Biochemist: The target is an acyl carrier protein from Aquificota.

Target sequence: MVKVEDIIALIGEIESLKDKVKSLDPSASVYEQGIDSLDMLSVFLAIQEKYGIDIPDEDIPNLTSIKDIVEYINDRKG

Starting minibinder: SLRSLRRMARRLLRIVERMLAAMDPDDPEAPRRVLEKLRRILEWLLRRIERAMRREQQGEPVSESIIRFFRQELFLTAEAIRRA

Predicted structure:
């Protein structure tokens, strides 16, 4: 199962986000914590590559927190 | 319209590819990493726009919120290209 810490590590590998990721509240919207939408597209792209999932366009607006992302990946994988 | 968004995405992708091709490979100040990030984002958006067009052709309506999402991200990407 994917955990919150796994997504934090993935975000931390993105150069523009590595200094911000440690201060993120996993249950709050990343967009309200200073992450812009283009950086989050990089995160979604990395998630799709790492976990082999395709995120439908209609699901993207619902994935606003690290916790939401973790739950989404785990629901899609199994 | 999705067709106009596809045209915009293709145009922006060509611009980024030309900028990358014209960059001095020895210049450490060149914004290569930013432009490569933007290229990957544009390729991803273009694939999704084309997928949405196929769904629409097959009779599956594409919501206005998805079209607005594509438009917003393309405008932000265009702004990021101009700043690079």
């Amino acid at each position: 199962m994917v955990k919150v810490e796994d997504i934090i590590a993935l975000i931390g590998e993105i150069e523009s986000l590595k200094d911000k990721v440690k201060s993120l509240d996993p249950s709050a919207s990343v967009y309200e914590q200073g992450i812009d939408s283009l950086d989050m597209l990089s995160v979604f792209l990395a998630i799709q590559e790492k976990y082999g999932i395709d995120i439908p366009d209609e699901d993207i607006p619902n994935l606003t927190s690290i916790k939401d992302i973790v739950e989404y990946i785990n629901d899609r994988k199994g | 319209s999705l067709r106009s968004l596809r045209r915009m995405a293709r145009r922006l992708l060509r611009i980024v590819e030309r900028m990358l091709a014209a960059m001095d490979p020895d210049d450490p100040e060149a914004p290569r990493r930013v432009l490569e990030k933007l290229r990957r984002i544009l390729e991803w958006l273009l694939r999704r726009i084309e997928r949405a067009m196929r769904r629409e052709q097959q009779g599956e309506p594409v919501s206005e919120s998805i079209i607005r999402f594509f438009r917003q991200e393309l405008f932000l990407t265009a702004e990021a290209i101009r700043r690079a």

Structural biologist: All the structures and outcomes here are computed predictions, not assay results.

Biochemist: Could T77->V in the binder boost its predicted affinity?

Structural biologist: No, binding likely stays level. T77, in helix 3, only grazes the target's L38. Valine swaps a hydroxyl for a methyl and rests against that leucine, but the added contact brings no clear benefit, so T77 stays.

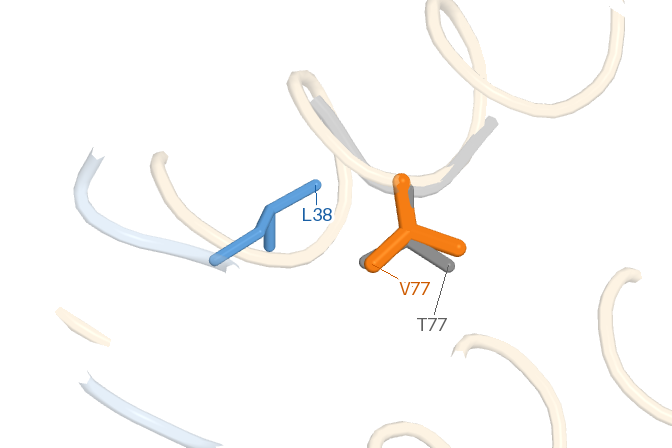
T77->V beside the target's L38, with the old side chain gray, the new one orange and target residues blue. Here and below, any dashes link polar atoms that lie close in one sampled model; the text counts only contacts that most of the models share.

Biochemist: Does R51->T improve modelled binding, or is it a liability?

Structural biologist: It's a severe liability in the predictions. From helix 2, the binder's R51 forms salt bridges with the target's D54 and D57. Threonine is short and uncharged, so it cannot replace them, and the mutant has no reliable placement on the target.

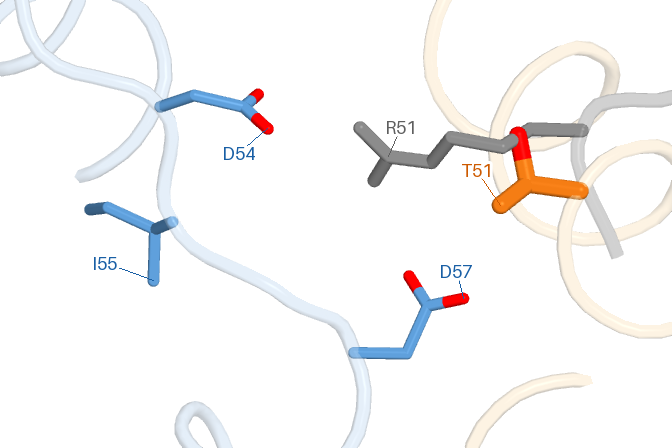
R51->T with the target's D54, I55 and D57.

Biochemist: Would the R51->P mutant be expected to bind better or worse than the best design so far?

Structural biologist: Far worse, with no dependable model of the complex. Proline may distort the helix, but the loss it shares with threonine is the positive charge facing those two aspartates. That suggests the salt bridges matter, and R51 is retained.

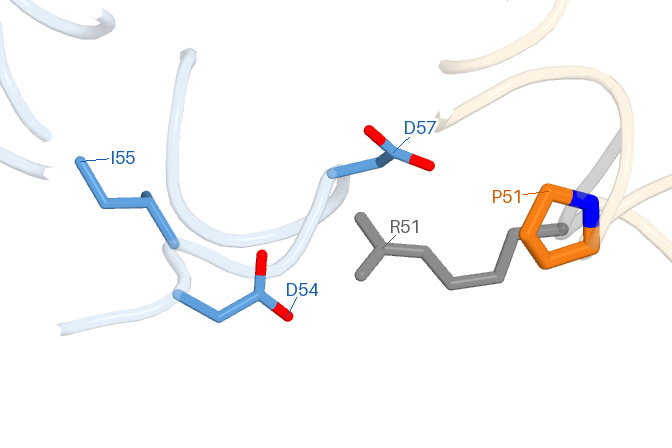
R51->P laid onto the earlier design's pose, with the target's D54, I55 and D57.

Biochemist: Could L38->Y together with F70->M strengthen predicted binding?

Structural biologist: No, the pair likely reduces it sharply. The binder's L38, in helix 2, just brushes the target's own L38, while F70, in helix 3, lies against the target's D57. The mutant's position is uncertain, and I can't separate the effect of adding one ring from that of removing the other.

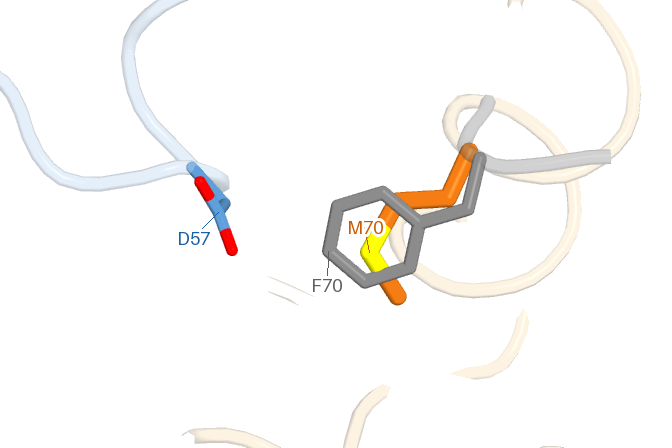
F70->M near the target's D57.

Biochemist: Do E73->K and L76->Y help in the models, or are they a liability?

Structural biologist: Together they're a predicted liability. In helix 3, E73 hydrogen-bonds to the target's S37 and touches its L41, and L76 leans on its L38. Reversing a charge and adding a bulky ring leaves no trustworthy arrangement. Either could be responsible, and neither is kept.

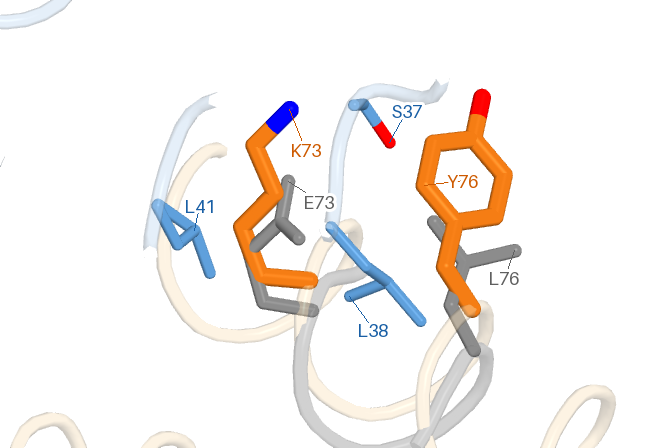
E73->K and L76->Y with the target's S37, L38 and L41.

Biochemist: Would the T77->W mutant be predicted to bind better or worse?

Structural biologist: Much worse, and it finds no convincing fit. Threonine and valine are about equally acceptable beside the target's L38, so I infer that there is room for a small side chain but not for tryptophan's double ring.

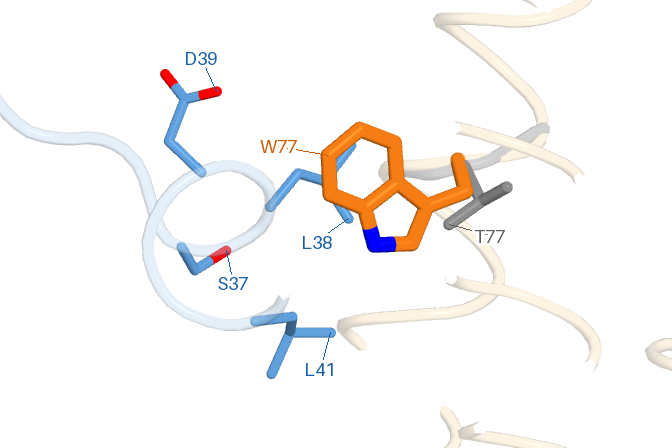
T77->W laid onto the earlier design's pose, with the target's S37, L38, D39 and L41.

Biochemist: Could E73->T raise the expected affinity?

Structural biologist: Yes, it likely boosts binding, and this becomes the best design so far. Threonine keeps the hydrogen bond to the target's S37 and nestles against S37, L38 and L41. A compact, neutral side chain plausibly suits this partly oily patch on an acidic protein better than glutamate does.

Elsewhere, the binder's S65 and I66 meet the target's P61, and I66 trades E58 for I60. The binder's K37 loses its salt bridge to D39, and F70 leaves D57.

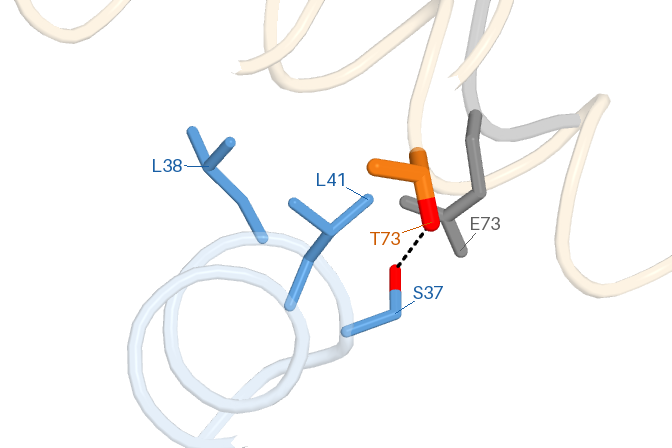
E73->T with the target's S37, L38 and L41.

Biochemist: Is L76->K an improvement or a liability in the predictions?

Structural biologist: It improves predicted binding and is carried forward. The leucine by now touches the target's D36 and L38. Lysine's hydrocarbon stem preserves both contacts, and its charged tip adds a salt bridge with D36, which may explain the gain. The binder's K37 also picks up a hydrogen bond to the target's S42.

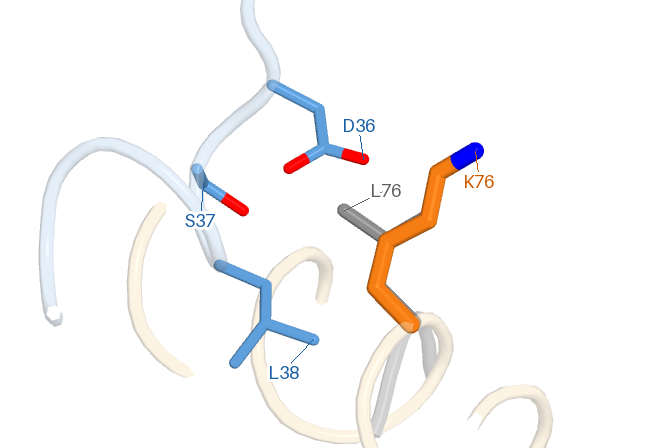
L76->K with the target's D36, S37 and L38.

Biochemist: How would the A80->D mutant be expected to compare with that design?

Structural biologist: It's predicted to bind far worse. Both residues, further along helix 3, barely reach the target's L38, and the binder's K37 loses its bond to S42. That hardly explains so large a drop. Placing a negative charge near a leucine on an acidic surface may be the cost.

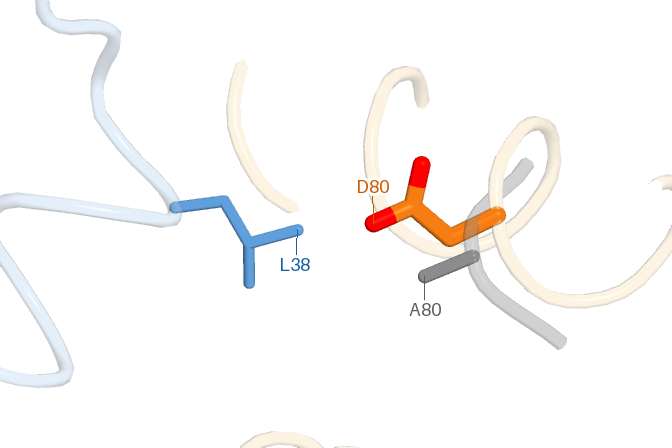
A80->D beside the target's L38.

Biochemist: Could F69->M tighten modelled binding?

Structural biologist: No, it likely weakens it greatly. From helix 3, the binder's F69 presses on the target's S37, F44 and I60. Methionine is hydrophobic too, but it is flexible and lacks a broad, flat face, which may be why no well-defined complex emerges.

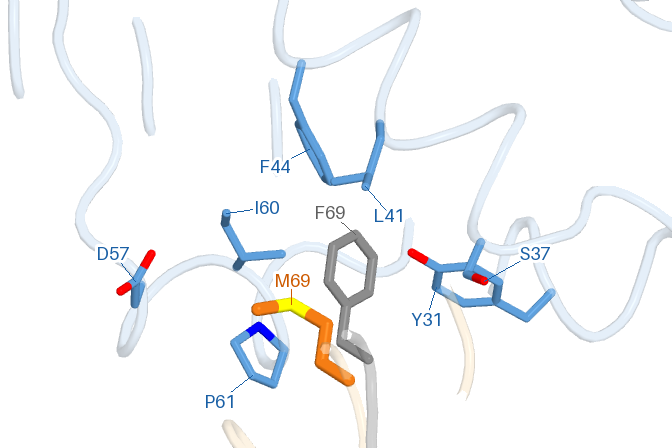
F69->M with target residues including S37, L41, F44 and I60.

Biochemist: Does R55->N help or hurt predicted binding?

Structural biologist: Neither; it comes out neutral, so R55 stays. This helix 2 arginine pairs with the target's E58, whereas asparagine makes no lasting contact. Salt bridges evidently differ in value: this one seems dispensable, unlike those of R51.

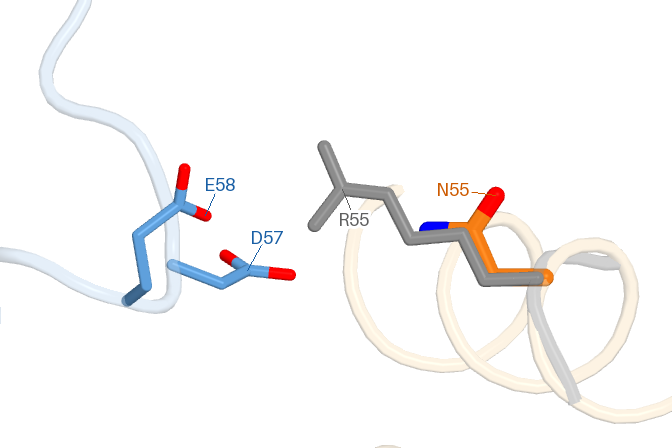
R55->N with the target's D57 and E58.

Biochemist: Would the F69->E mutant be modelled as a better or worse binder?

Structural biologist: Far worse. Glutamate only skims the target's S37, L41 and I60, probably because a carboxylate is ill suited to this largely hydrophobic site. The binder's I41 gains contact with S42, and its W44 with the target's F44 and Q48. Meanwhile, the binder's L45 leaves L41, and its K37 and R48 lose hydrogen bonds to S42 and Q48, respectively.

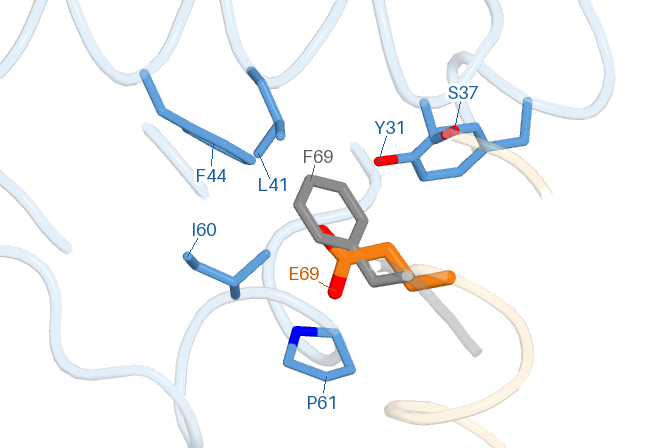
F69->E with target residues including S37, L41, F44 and I60.

Biochemist: Could W44->F combined with Q72->E boost predicted affinity?

Structural biologist: Yes, they likely do, giving a new best design so far. In helix 2, the smaller ring keeps tryptophan's contacts with the target's L41 and L45 and exchanges I60 for Q48. Position 72, in helix 3, only brushes the target's S37 either way. The binder's I41 gains contact with S42, while its K37 loses the bond to S42 and its R48 the salt bridge to D54. This mutant alone can't tell us which change deserves the credit.

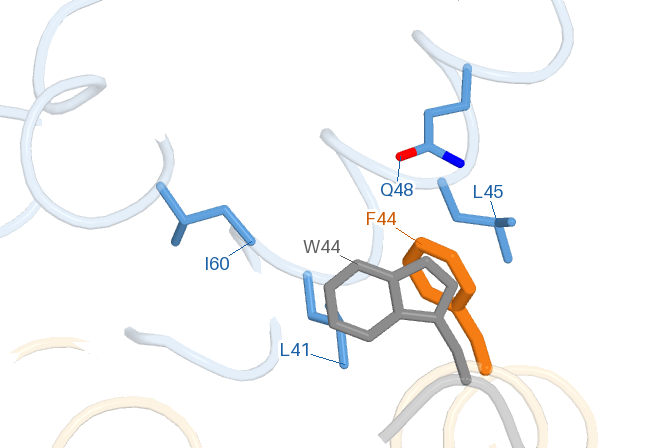
W44->F with the target's L41, L45, Q48 and I60.

Biochemist: Is K76->Y a predicted help or a liability?

Structural biologist: A liability, so lysine stays. Both side chains lie against the target's D36 and L38, and the binder's K37 loses a hydrogen bond it had been making to S16. K76 shows no salt bridge in the best design so far, but its predicted edge over both leucine and tyrosine suggests that positive charge near D36 is useful.

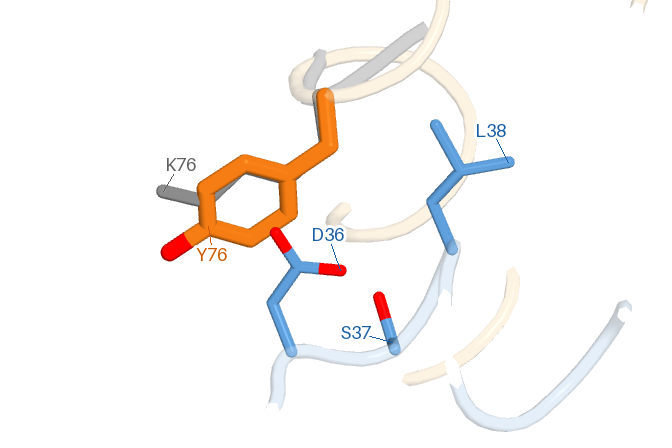
K76->Y with the target's D36, S37 and L38.

Biochemist: Would the F69->H mutant be expected to do better or worse?

Structural biologist: Much worse, without a credible docked position. F69 at this stage contacts the target's S37, L41, F44 and I60. Histidine offers a ring, but a smaller, polar one. Taken with methionine and glutamate, it suggests that this site needs both aromatic shape and hydrophobicity.

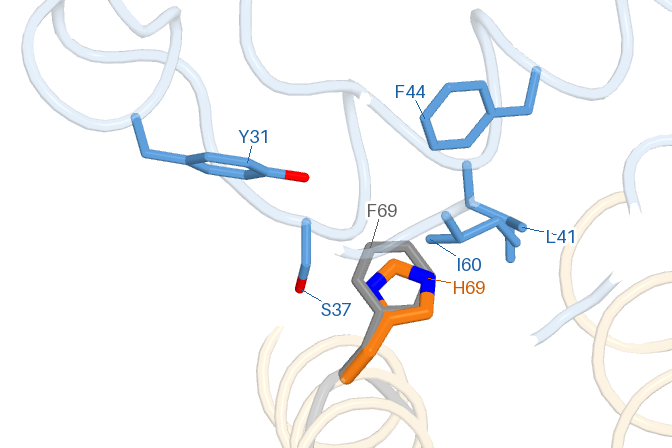
F69->H laid onto the earlier design's pose, with the target's Y31, S37, L41, F44 and I60.

Biochemist: Could F44->W, with E72 left in place, boost expected binding?

Structural biologist: No, it likely reduces binding. Tryptophan again touches the target's I60 instead of Q48. The binder's K37 regains S42 and its R48 regains D54, while its I41 loses S42. This isolates position 44: phenylalanine is favored and stays, perhaps because the smaller ring seats better against the target's L41 and L45. What E72 contributes remains unclear.

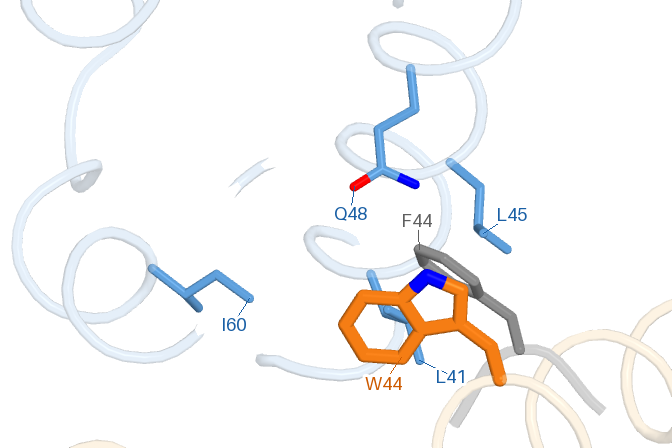
F44->W with the target's L41, L45, Q48 and I60.

Biochemist: Does L45->I improve modelled binding, or is it a liability?

Structural biologist: It's a predicted liability and is dropped. Either residue touches the target's L41 from helix 2, but with isoleucine the binder's F44 loses Q48 and its F69 loses the target's F44. R48 gains a salt bridge to D54 and packing against D57, apparently too little compensation. Branching nearer the backbone may nudge the two rings out of place.

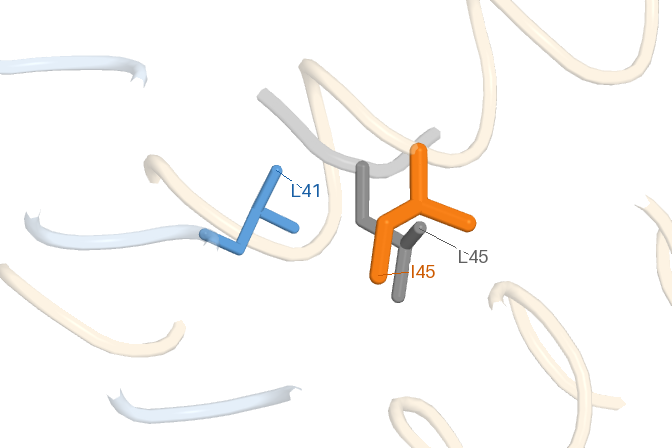
L45->I beside the target's L41.

Biochemist: Which design comes out best overall?

Structural biologist: The one carrying W44->F, Q72->E, E73->T and L76->K. It is predicted to bind far better than the starting design, and its interface is modelled with confidence.

Final sequence: SLRSLRRMARRLLRIVERMLAAMDPDDPEAPRRVLEKLRRILEFLLRRIERAMRREQQGEPVSESIIRFFRETLFKTAEAIRRA

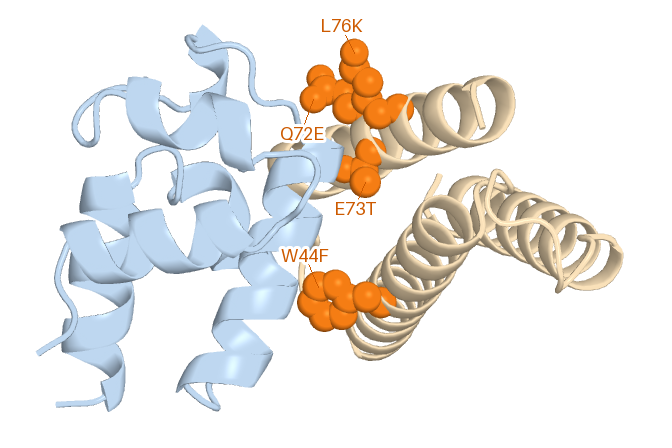
The whole final complex, with the target pale blue, the binder pale orange and side chains that differ from the start as orange spheres.

Biochemist: What does this target want from a binder?

Structural biologist: The predictions favor a closely fitted hydrophobic center. The binder's I41, F44, L45 and F69 gather around the target's L41, with I66 and F69 covering its I60. Phenylalanine is preferred at 69 over every alternative tried, and at 44 over tryptophan. Leucine is preferred to isoleucine at 45. A compact threonine at 73 offers both a hydrogen bond to the target's S37 and packing against its leucines.

Around that center, they favor positive charges facing the target's acids, especially R51 across from D54 and D57, and K76 near D36. The binder's R48 and R40 also pair with D57 and E49, though neither was varied, while R55 appears optional. They argue against losing the arginine at 51, placing acidic residues at 69 or 80, or putting bulky rings at 76 or 77.